The binder covers a patch of its target made of one face of a helix, the loop that follows it and an adjoining strand. The target is a putative bacterial pterin-4-alpha-carbinolamine dehydratase, and the binder is a nanobody, numbered sequentially rather than by an antibody scheme. All structures and binding effects here come from computation, not measurement.

Target sequence: MSKLSESEVAELLTALTDWELDPESGAIVRHLEFPTFADAIQFVNRVAQDADDHDHHPDIDIRYRRLKVALISHDVGGLTKRDSRMARLIDEQVRRSGM

Starting nanobody: QVQLQESGGGLVQAGGSLRVSCAASGRTPNIKLNAWFRQAPGKEREFLAAMFPRGLTGYGDSVRGRFTISRDYAKNSVDLQLDGLRPEDTAVYYCAAKVSSRTVSPGGLLNYWGQGTQVTVSS

Folding the sequences together gives this model.
Amino acid sequence: MSKLSESEVAELLTALTDWELDPESGAIVRHLEFPTFADAIQFVNRVAQDADDHDHHPDIDIRYRRLKVALISHDVGGLTKRDSRMARLIDEQVRRSGM
Amino acid sequence: QVQLQESGGGLVQAGGSLRVSCAASGRTPNIKLNAWFRQAPGKEREFLAAMFPRGLTGYGDSVRGRFTISRDYAKNSVDLQLDGLRPEDTAVYYCAAKVSSRTVSPGGLLNYWGQGTQVTVSS
Repeated sequence: MSKLSESEVAELLTALTDWELDPESGAIVRHLEFPTFADAIQFVNRVAQDADDHDHHPDIDIRYRRLKVALISHDVGGLTKRDSRMARLIDEQVRRSGM
Repeated sequence: QVQLQESGGGLVQAGGSLRVSCAASGRTPNIKLNAWFRQAPGKEREFLAAMFPRGLTGYGDSVRGRFTISRDYAKNSVDLQLDGLRPEDTAVYYCAAKVSSRTVSPGGLLNYWGQGTQVTVSS
């Protein structure tokens, strides 16, 4: 799986409207907030299943009801199509949560 | 709120150049991405170029080497220089911005679009 070029990353971020680039890490990041802590944990569990199914896992930071979800392919030190695929799956889980 | 307004479109002969500009009005406290797209009648919208706050840029394959995105600090605009224009570049050109707002809940990214400016390239 090859590292996306700068142009591919730019185009990706125009398509992933709820994700932003973290310039320090090179990861794409989505911030989320849920009505309750339990809702946030339930969402994390759904993402975990998708991540295991696709063998690609986000970094997830949980602060009470707020999540920071980050995607990067550490093996190549940048973004790959694995990251964009997982971002879209995470977006689908957000839609299923009614957010 | 952010309002985007494109300018600089017009009629130009093949081989010519134009510069289109995207001015933002209203509060824009944290722009995460500026981008340009175009759409010809009956075609899907096409990505042209994007710029991140620290100057990283990217281009669509069809325009790489001919179009250049830049920030004009004097005009407070994000510009797209269109060089080597061809009749197939005829389209409405749109700017867009991805913005993070402190008045929106955490994770609040807002995506704004301009109304577009017409570029017409004659043979």

Each candidate is made from, and compared with, the best design so far, called the incumbent.

## Position 31

Ile31, in the binder's CDR1 loop, has no lasting target contact. Would I31T make a stronger or a weaker binder? Neither; it is predicted to be about equivalent and is not kept. Threonine also stays clear of the target, which probably explains the indifference.

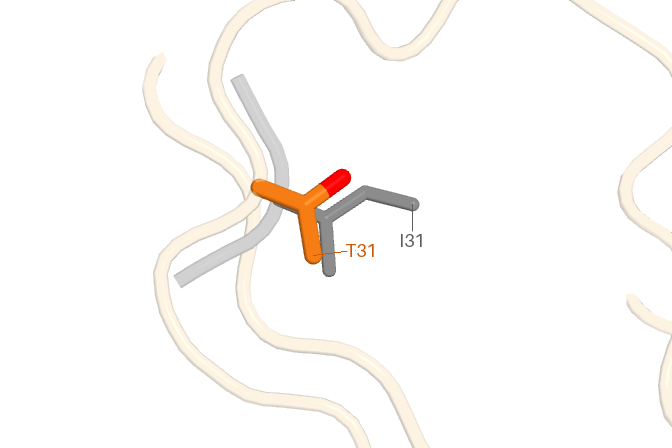
I31T, with the old side chain gray and the new one orange; target residues, otherwise blue, are too distant to draw. Only one of the repeated predictions is pictured each time, with dashes for its possible hydrogen bonds; some don't hold up in repeat predictions, and the text doesn't count them.

## Positions 56 and 59

In CDR2, Leu56 rests against target Glu6, and the Tyr59 backbone hydrogen-bonds to target Ser7. Does L56K+Y59K weaken or strengthen the association? It greatly weakens it in the prediction, leaving no reliable pose. A nearby glutamate apparently does not guarantee lysine a welcome, though neither change can be blamed alone.

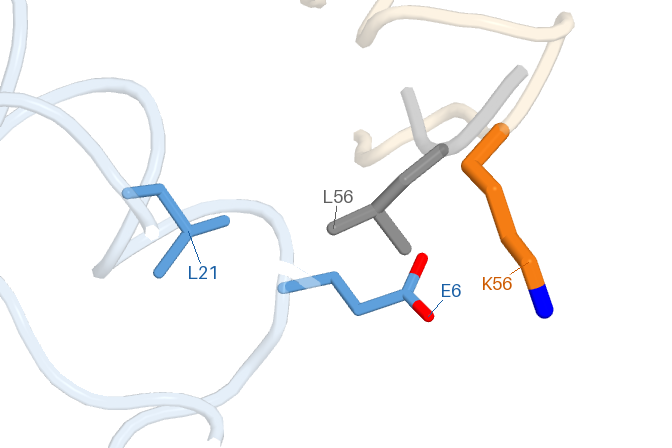
L56K beside target Glu6 and Leu21.

## Position 107

Gly107 in CDR3 grazes target His31. Is complex formation favoured or disfavoured by G107Q? Strongly disfavoured, as computed, and no convincing complex emerges. The loop may need glycine's small size or backbone freedom.

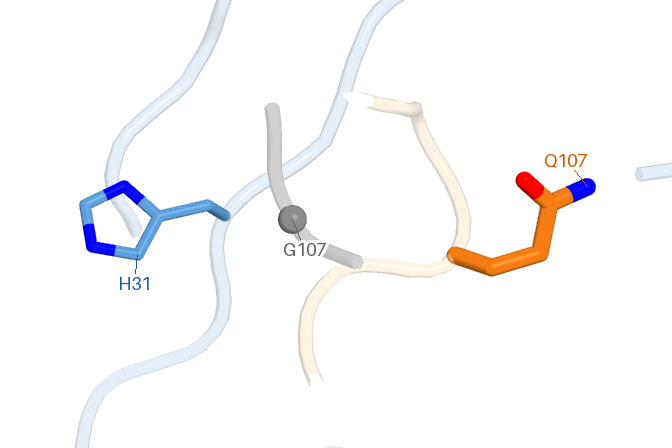
G107Q laid onto the earlier pose, near target His31.

## Position 109

Binder Leu109 lies against target Asp18 and Trp19. Would L109F bind more strongly or more weakly? Far more weakly, the prediction suggests. There is no dependable pose to inspect, but a rigid ring may not fit where leucine does.

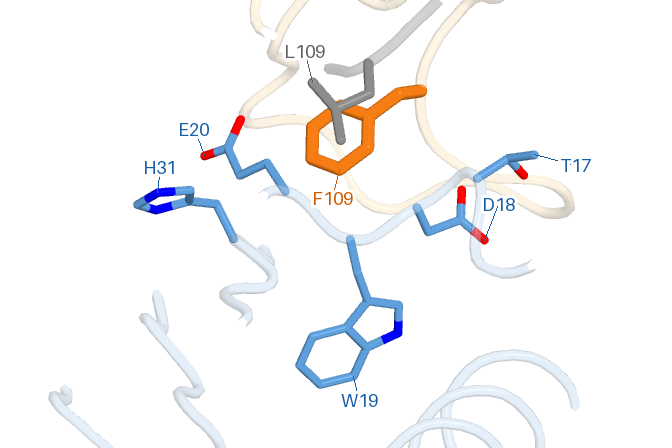
L109F with target Thr17, Asp18, Trp19, Glu20 and His31.

## Serine at 98

Binder Lys98 hydrogen-bonds to the backbone of target Leu13, Leu16, Thr17 and Trp19. Does K98S weaken or strengthen the modelled association? It weakens it severely, and the binder's placement becomes uncertain. A helix leaves carbonyl oxygens exposed where it ends; lysine's positive tip suits them, and serine is probably too short to reach.

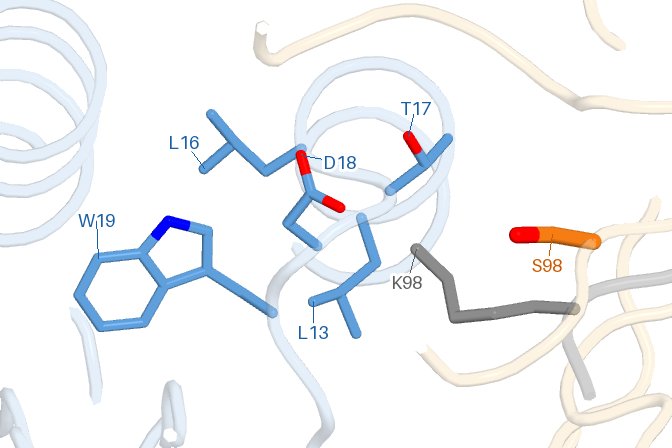
K98S with target Leu13 and Leu16 through Trp19.

## Asparagine at 98

Asparagine offers another hydrogen-bond donor to the target backbone that binder Lys98 holds. Is complex formation favoured or disfavoured by K98N? Heavily disfavoured in the prediction, again without a trustworthy pose. Polarity seems insufficient without lysine's length and charge.

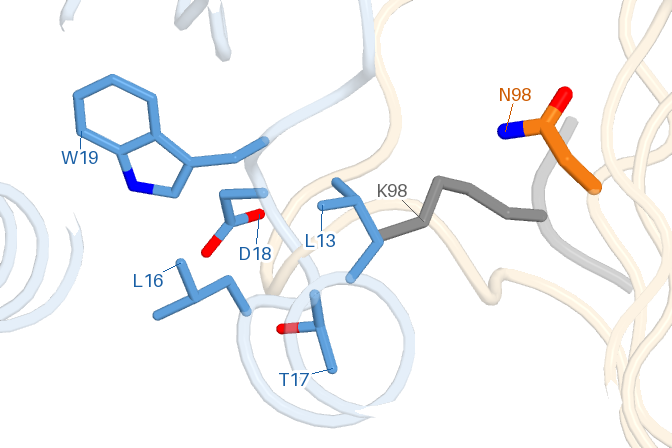
K98N laid onto the earlier pose, with target Leu13 and Leu16 through Trp19.

## Positions 100 and 101

Neither Ser100 nor Ser101 in CDR3 steadily touches the target. Would S100R+S101L be a stronger or a weaker candidate? Stronger, by prediction, and it becomes the incumbent. Arg100 forms a salt bridge with target Glu20, Leu101 makes no lasting contact, and binder Pro106 gains packing against target His31 and Leu32. The charge pair and a resettled loop may both help, but the two changes are not separated.

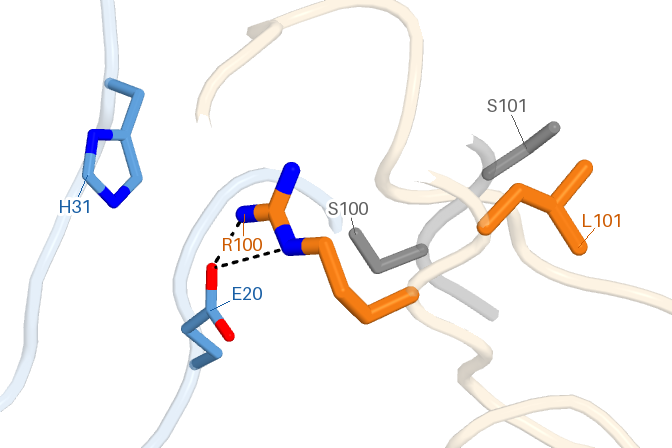
S100R+S101L near target Glu20 and His31.

## Leucine at 54

Arg54 in CDR2 leans on target Pro23. Does R54L weaken or strengthen the association? It is predicted to weaken it. Leucine still meets the proline, so the loss may lie in removing a positive charge near target Glu24.

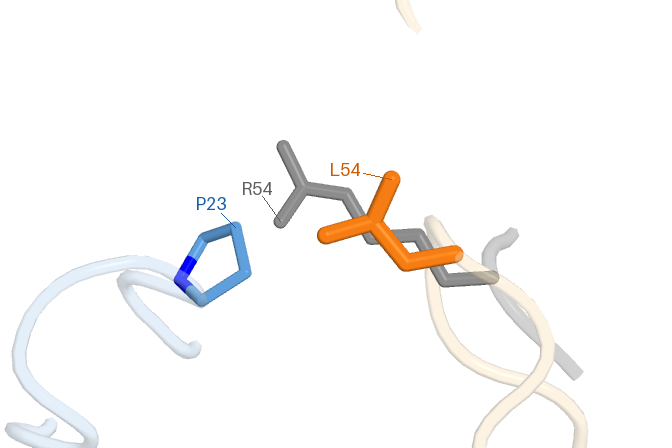
R54L beside target Pro23.

## Positions 57 and 106

Binder Thr57 skims target Glu6, while binder Pro106 sits against target His31, Leu32 and Glu33. Is complex formation favoured or disfavoured by T57L+P106S? Strongly disfavoured, as modelled. Leu57 remains marginal, Ser106 loses the histidine contact, and binder Leu109 parts from target Glu20. Proline's rigidity may support CDR3, although either change could be responsible.

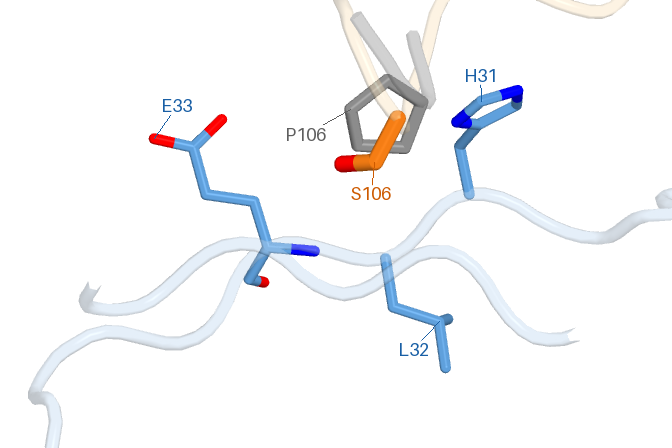
P106S with target His31, Leu32 and Glu33.

## Tyrosine at 54

R54Y puts a ring where binder Arg54 meets target Pro23. Would this candidate bind more strongly or more weakly? Much more weakly, it is predicted. Tyrosine keeps that contact, while binder Pro106 loses target His31. Lost charge may matter again, but the contacts hardly explain so large a drop.

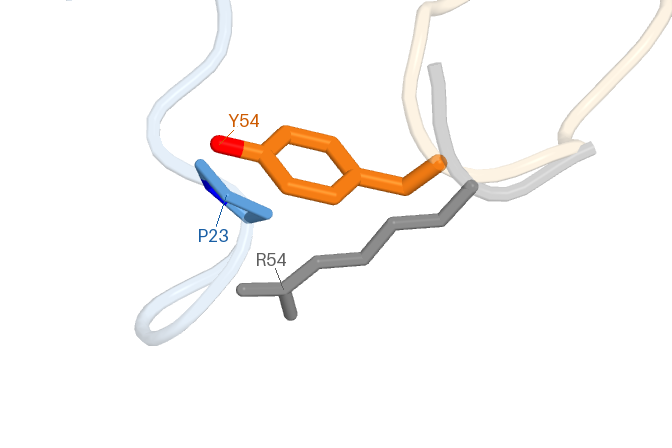
R54Y beside target Pro23.

## Positions 54 and 110

Binder Arg54 touches target Pro23, whereas binder Leu110 has no steady partner. Does R54L+L110I weaken or strengthen the computed association? It weakens it. Leu54 retains the proline contact, Ile110 gains none, and binder Pro106 leaves target His31 and Leu32. The outcome resembles R54L alone, suggesting that L110I offers no rescue.

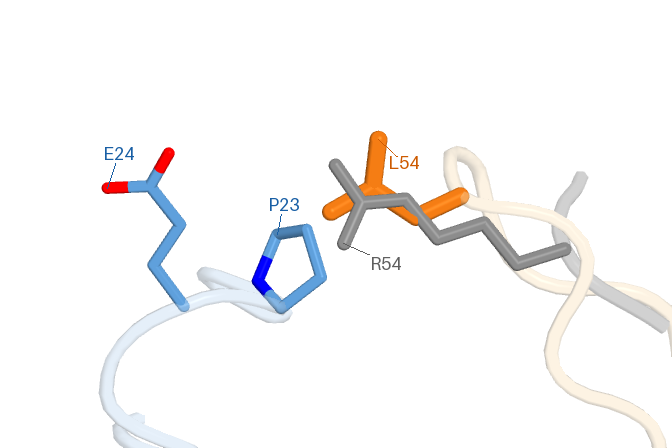
R54L with target Pro23 and Glu24.

## Alanine at 58

Gly58 in CDR2 brushes Glu6, Ser7 and Ala10 on the target helix. Is complex formation favoured or disfavoured by G58A? Sharply disfavoured in the prediction. Ala58 takes over binder Leu56's contact with target Glu6, and binder Leu33 and Phe47 lose target Thr14. Despite some new contacts elsewhere, one methyl group seems enough to shift how the helix sits.

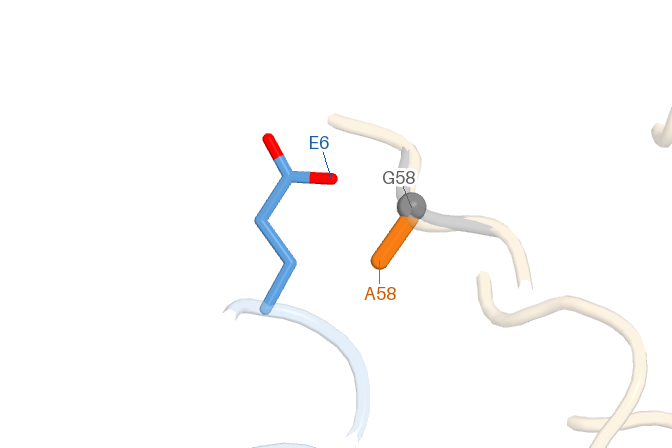
G58A near target Glu6, with the old binder laid onto the new pose.

## Positions 32 and 54

Binder Lys32 forms a salt bridge with target Glu20, and binder Arg54 rests on target Pro23. Would K32T+R54E be a stronger or a weaker candidate? Weaker, as computed. Thr32 scarcely reaches its former partner, while Glu54 keeps the proline contact. Removing two positive charges and adding a negative one probably suits this acidic surface poorly.

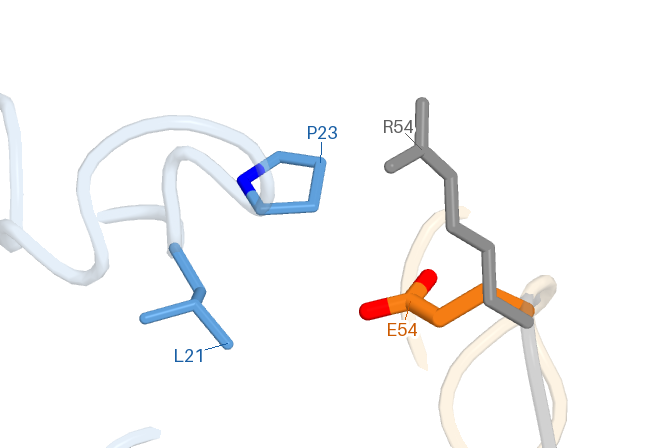
R54E with target Leu21 and Pro23.

## Leucine at 111

Asn111 in CDR3 hydrogen-bonds to the backbone of target Thr17. Does N111L weaken or strengthen the association? It strengthens it in the prediction, giving a new incumbent. Leu111 packs against that threonine, and binder Lys98 likewise trades its hydrogen bond there for packing. Covering threonine's methyl group may be worth more than polar bonds that compete with water.

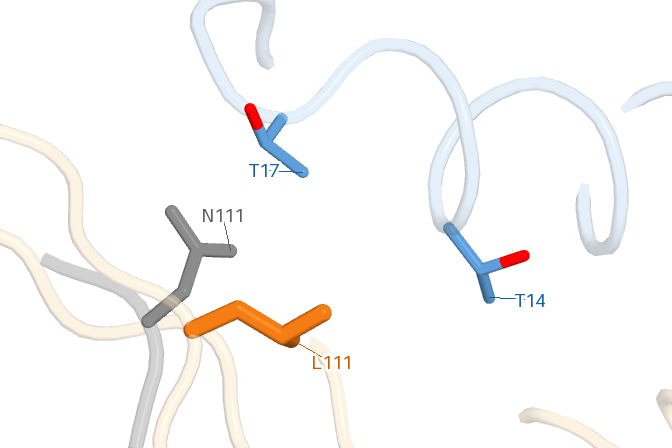
N111L with target Thr14 and Thr17.

## Lysine at 111

Binder Leu111 now lies against target Thr17. Is complex formation favoured or disfavoured by L111K? Disfavoured, the prediction says. Lys111 gives up that packing and hydrogen-bonds to the backbone of target Thr14. With both asparagine and lysine trailing leucine, this position appears to prefer a nonpolar side chain.

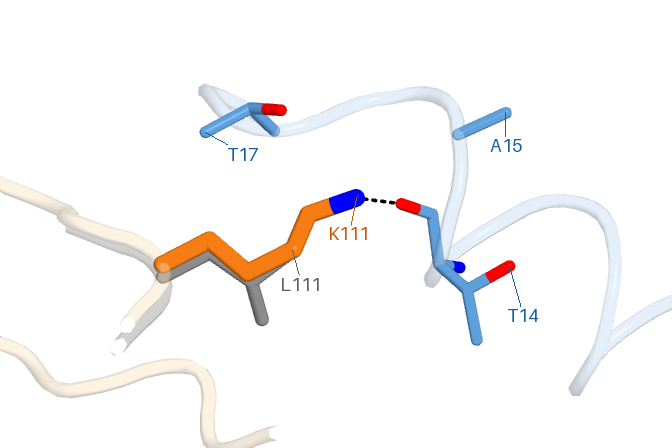
L111K with target Thr14, Ala15 and Thr17.

## Positions 109 and 111

Binder Leu109 covers target Asp18 and Trp19, and binder Leu111 covers target Thr17. Would L109I+L111N bind more strongly or more weakly? Far more weakly, as modelled. Ile109 moves to target Glu20, and Asn111 recovers its backbone hydrogen bond. Restoring asparagine only undoes the earlier gain, so isoleucine's different branching probably adds a cost, even though binder Arg100 picks up target His31.

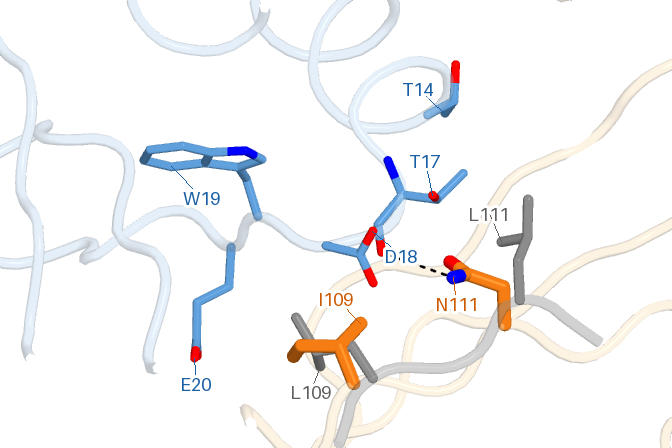
L109I+L111N with target Thr14 and Thr17 through Glu20.

## Serine at 58

Binder Gly58 still lightly touches target Glu6, Ser7 and Ala10. Does G58S weaken or strengthen the predicted association? It weakens it. Ser58 presses on target Glu6, which gains a hydrogen bond with the binder's Tyr59 backbone. However, binder Leu33 loses target Leu13 and Thr14, and binder Phe47 also loses the latter. As with alanine, a side chain here seems to unseat the helix.

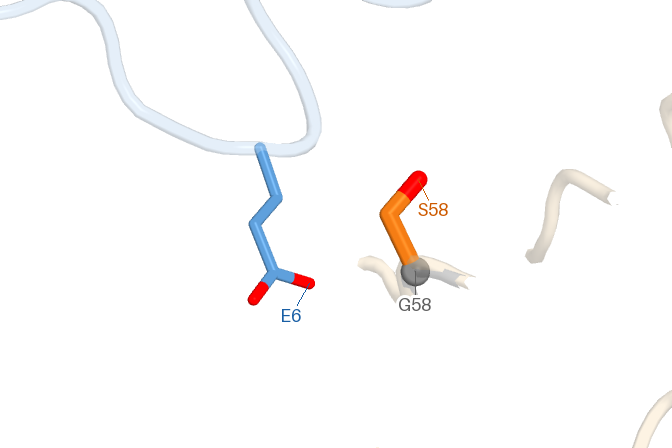
G58S near target Glu6, with the old binder laid onto the new pose.

## Positions 52 and 100

Binder Phe52 nestles against target Ala10, Leu13 and Leu21, while binder Arg100 pairs with target Glu20. Is complex formation favoured or disfavoured by F52Y+R100Q? Neither; the prediction is about level, and the incumbent stays. Tyr52 keeps the two leucines, Gln100 has no steady partner, and binder Leu33 and Phe47 lose some helix contacts. New packing, including binder Lys32 on target Glu20 and binder Arg54 on target Glu24, may compensate. The Arg100 salt bridge thus looks dispensable, at least alongside Tyr52.

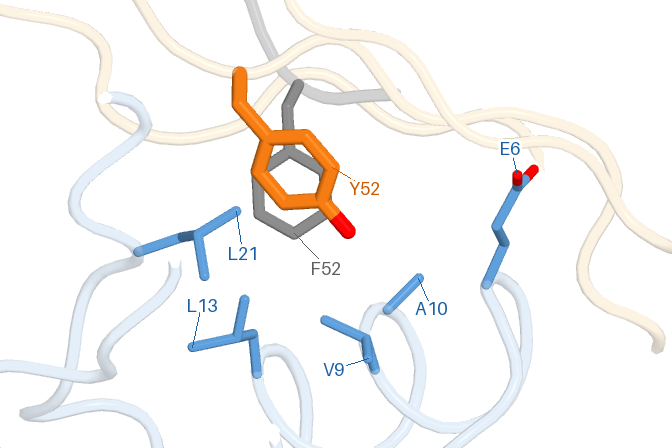
F52Y with target Glu6, Val9, Ala10, Leu13 and Leu21.

## What the target wants

The best design carries S100R+S101L+N111L. It is predicted to bind far better than the starting nanobody, with a confidently modelled interface.

Final nanobody: QVQLQESGGGLVQAGGSLRVSCAASGRTPNIKLNAWFRQAPGKEREFLAAMFPRGLTGYGDSVRGRFTISRDYAKNSVDLQLDGLRPEDTAVYYCAAKVRLRTVSPGGLLLYWGQGTQVTVSS

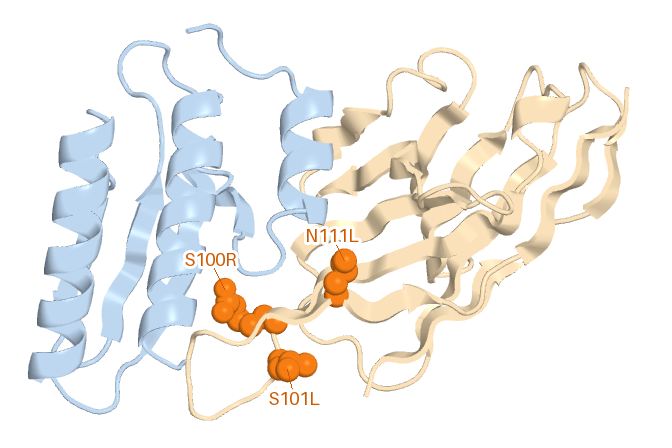
The final complex, with the target pale blue, the binder pale orange and the changed side chains as orange spheres.

The predictions favour a nonpolar bed for the target helix, formed by binder Leu33, Phe37, Phe47 and Phe52, with glycine at 58 leaving room. Binder Tyr59 and Arg64 add hydrogen bonds to target Ser7. Where the helix turns into a loop, the preferred binder has lysine at 98 to reach the backbone, and leucines at 109 and 111 to cover target Thr17 through Trp19.

Near the target's acidic Glu20 and Glu24, the predictions lean toward positive charge. In the final model, binder Lys32 and Arg100 pair with the first and binder Arg54 with the second, though Arg100 appears replaceable.

They argue against shortening Lys98, replacing Arg54, reshaping Leu109, making position 111 polar, or adding bulk at the binder's Gly58 or Gly107. L56K+Y59K and T57L+P106S are also best avoided, although the responsible change in each pair is unknown.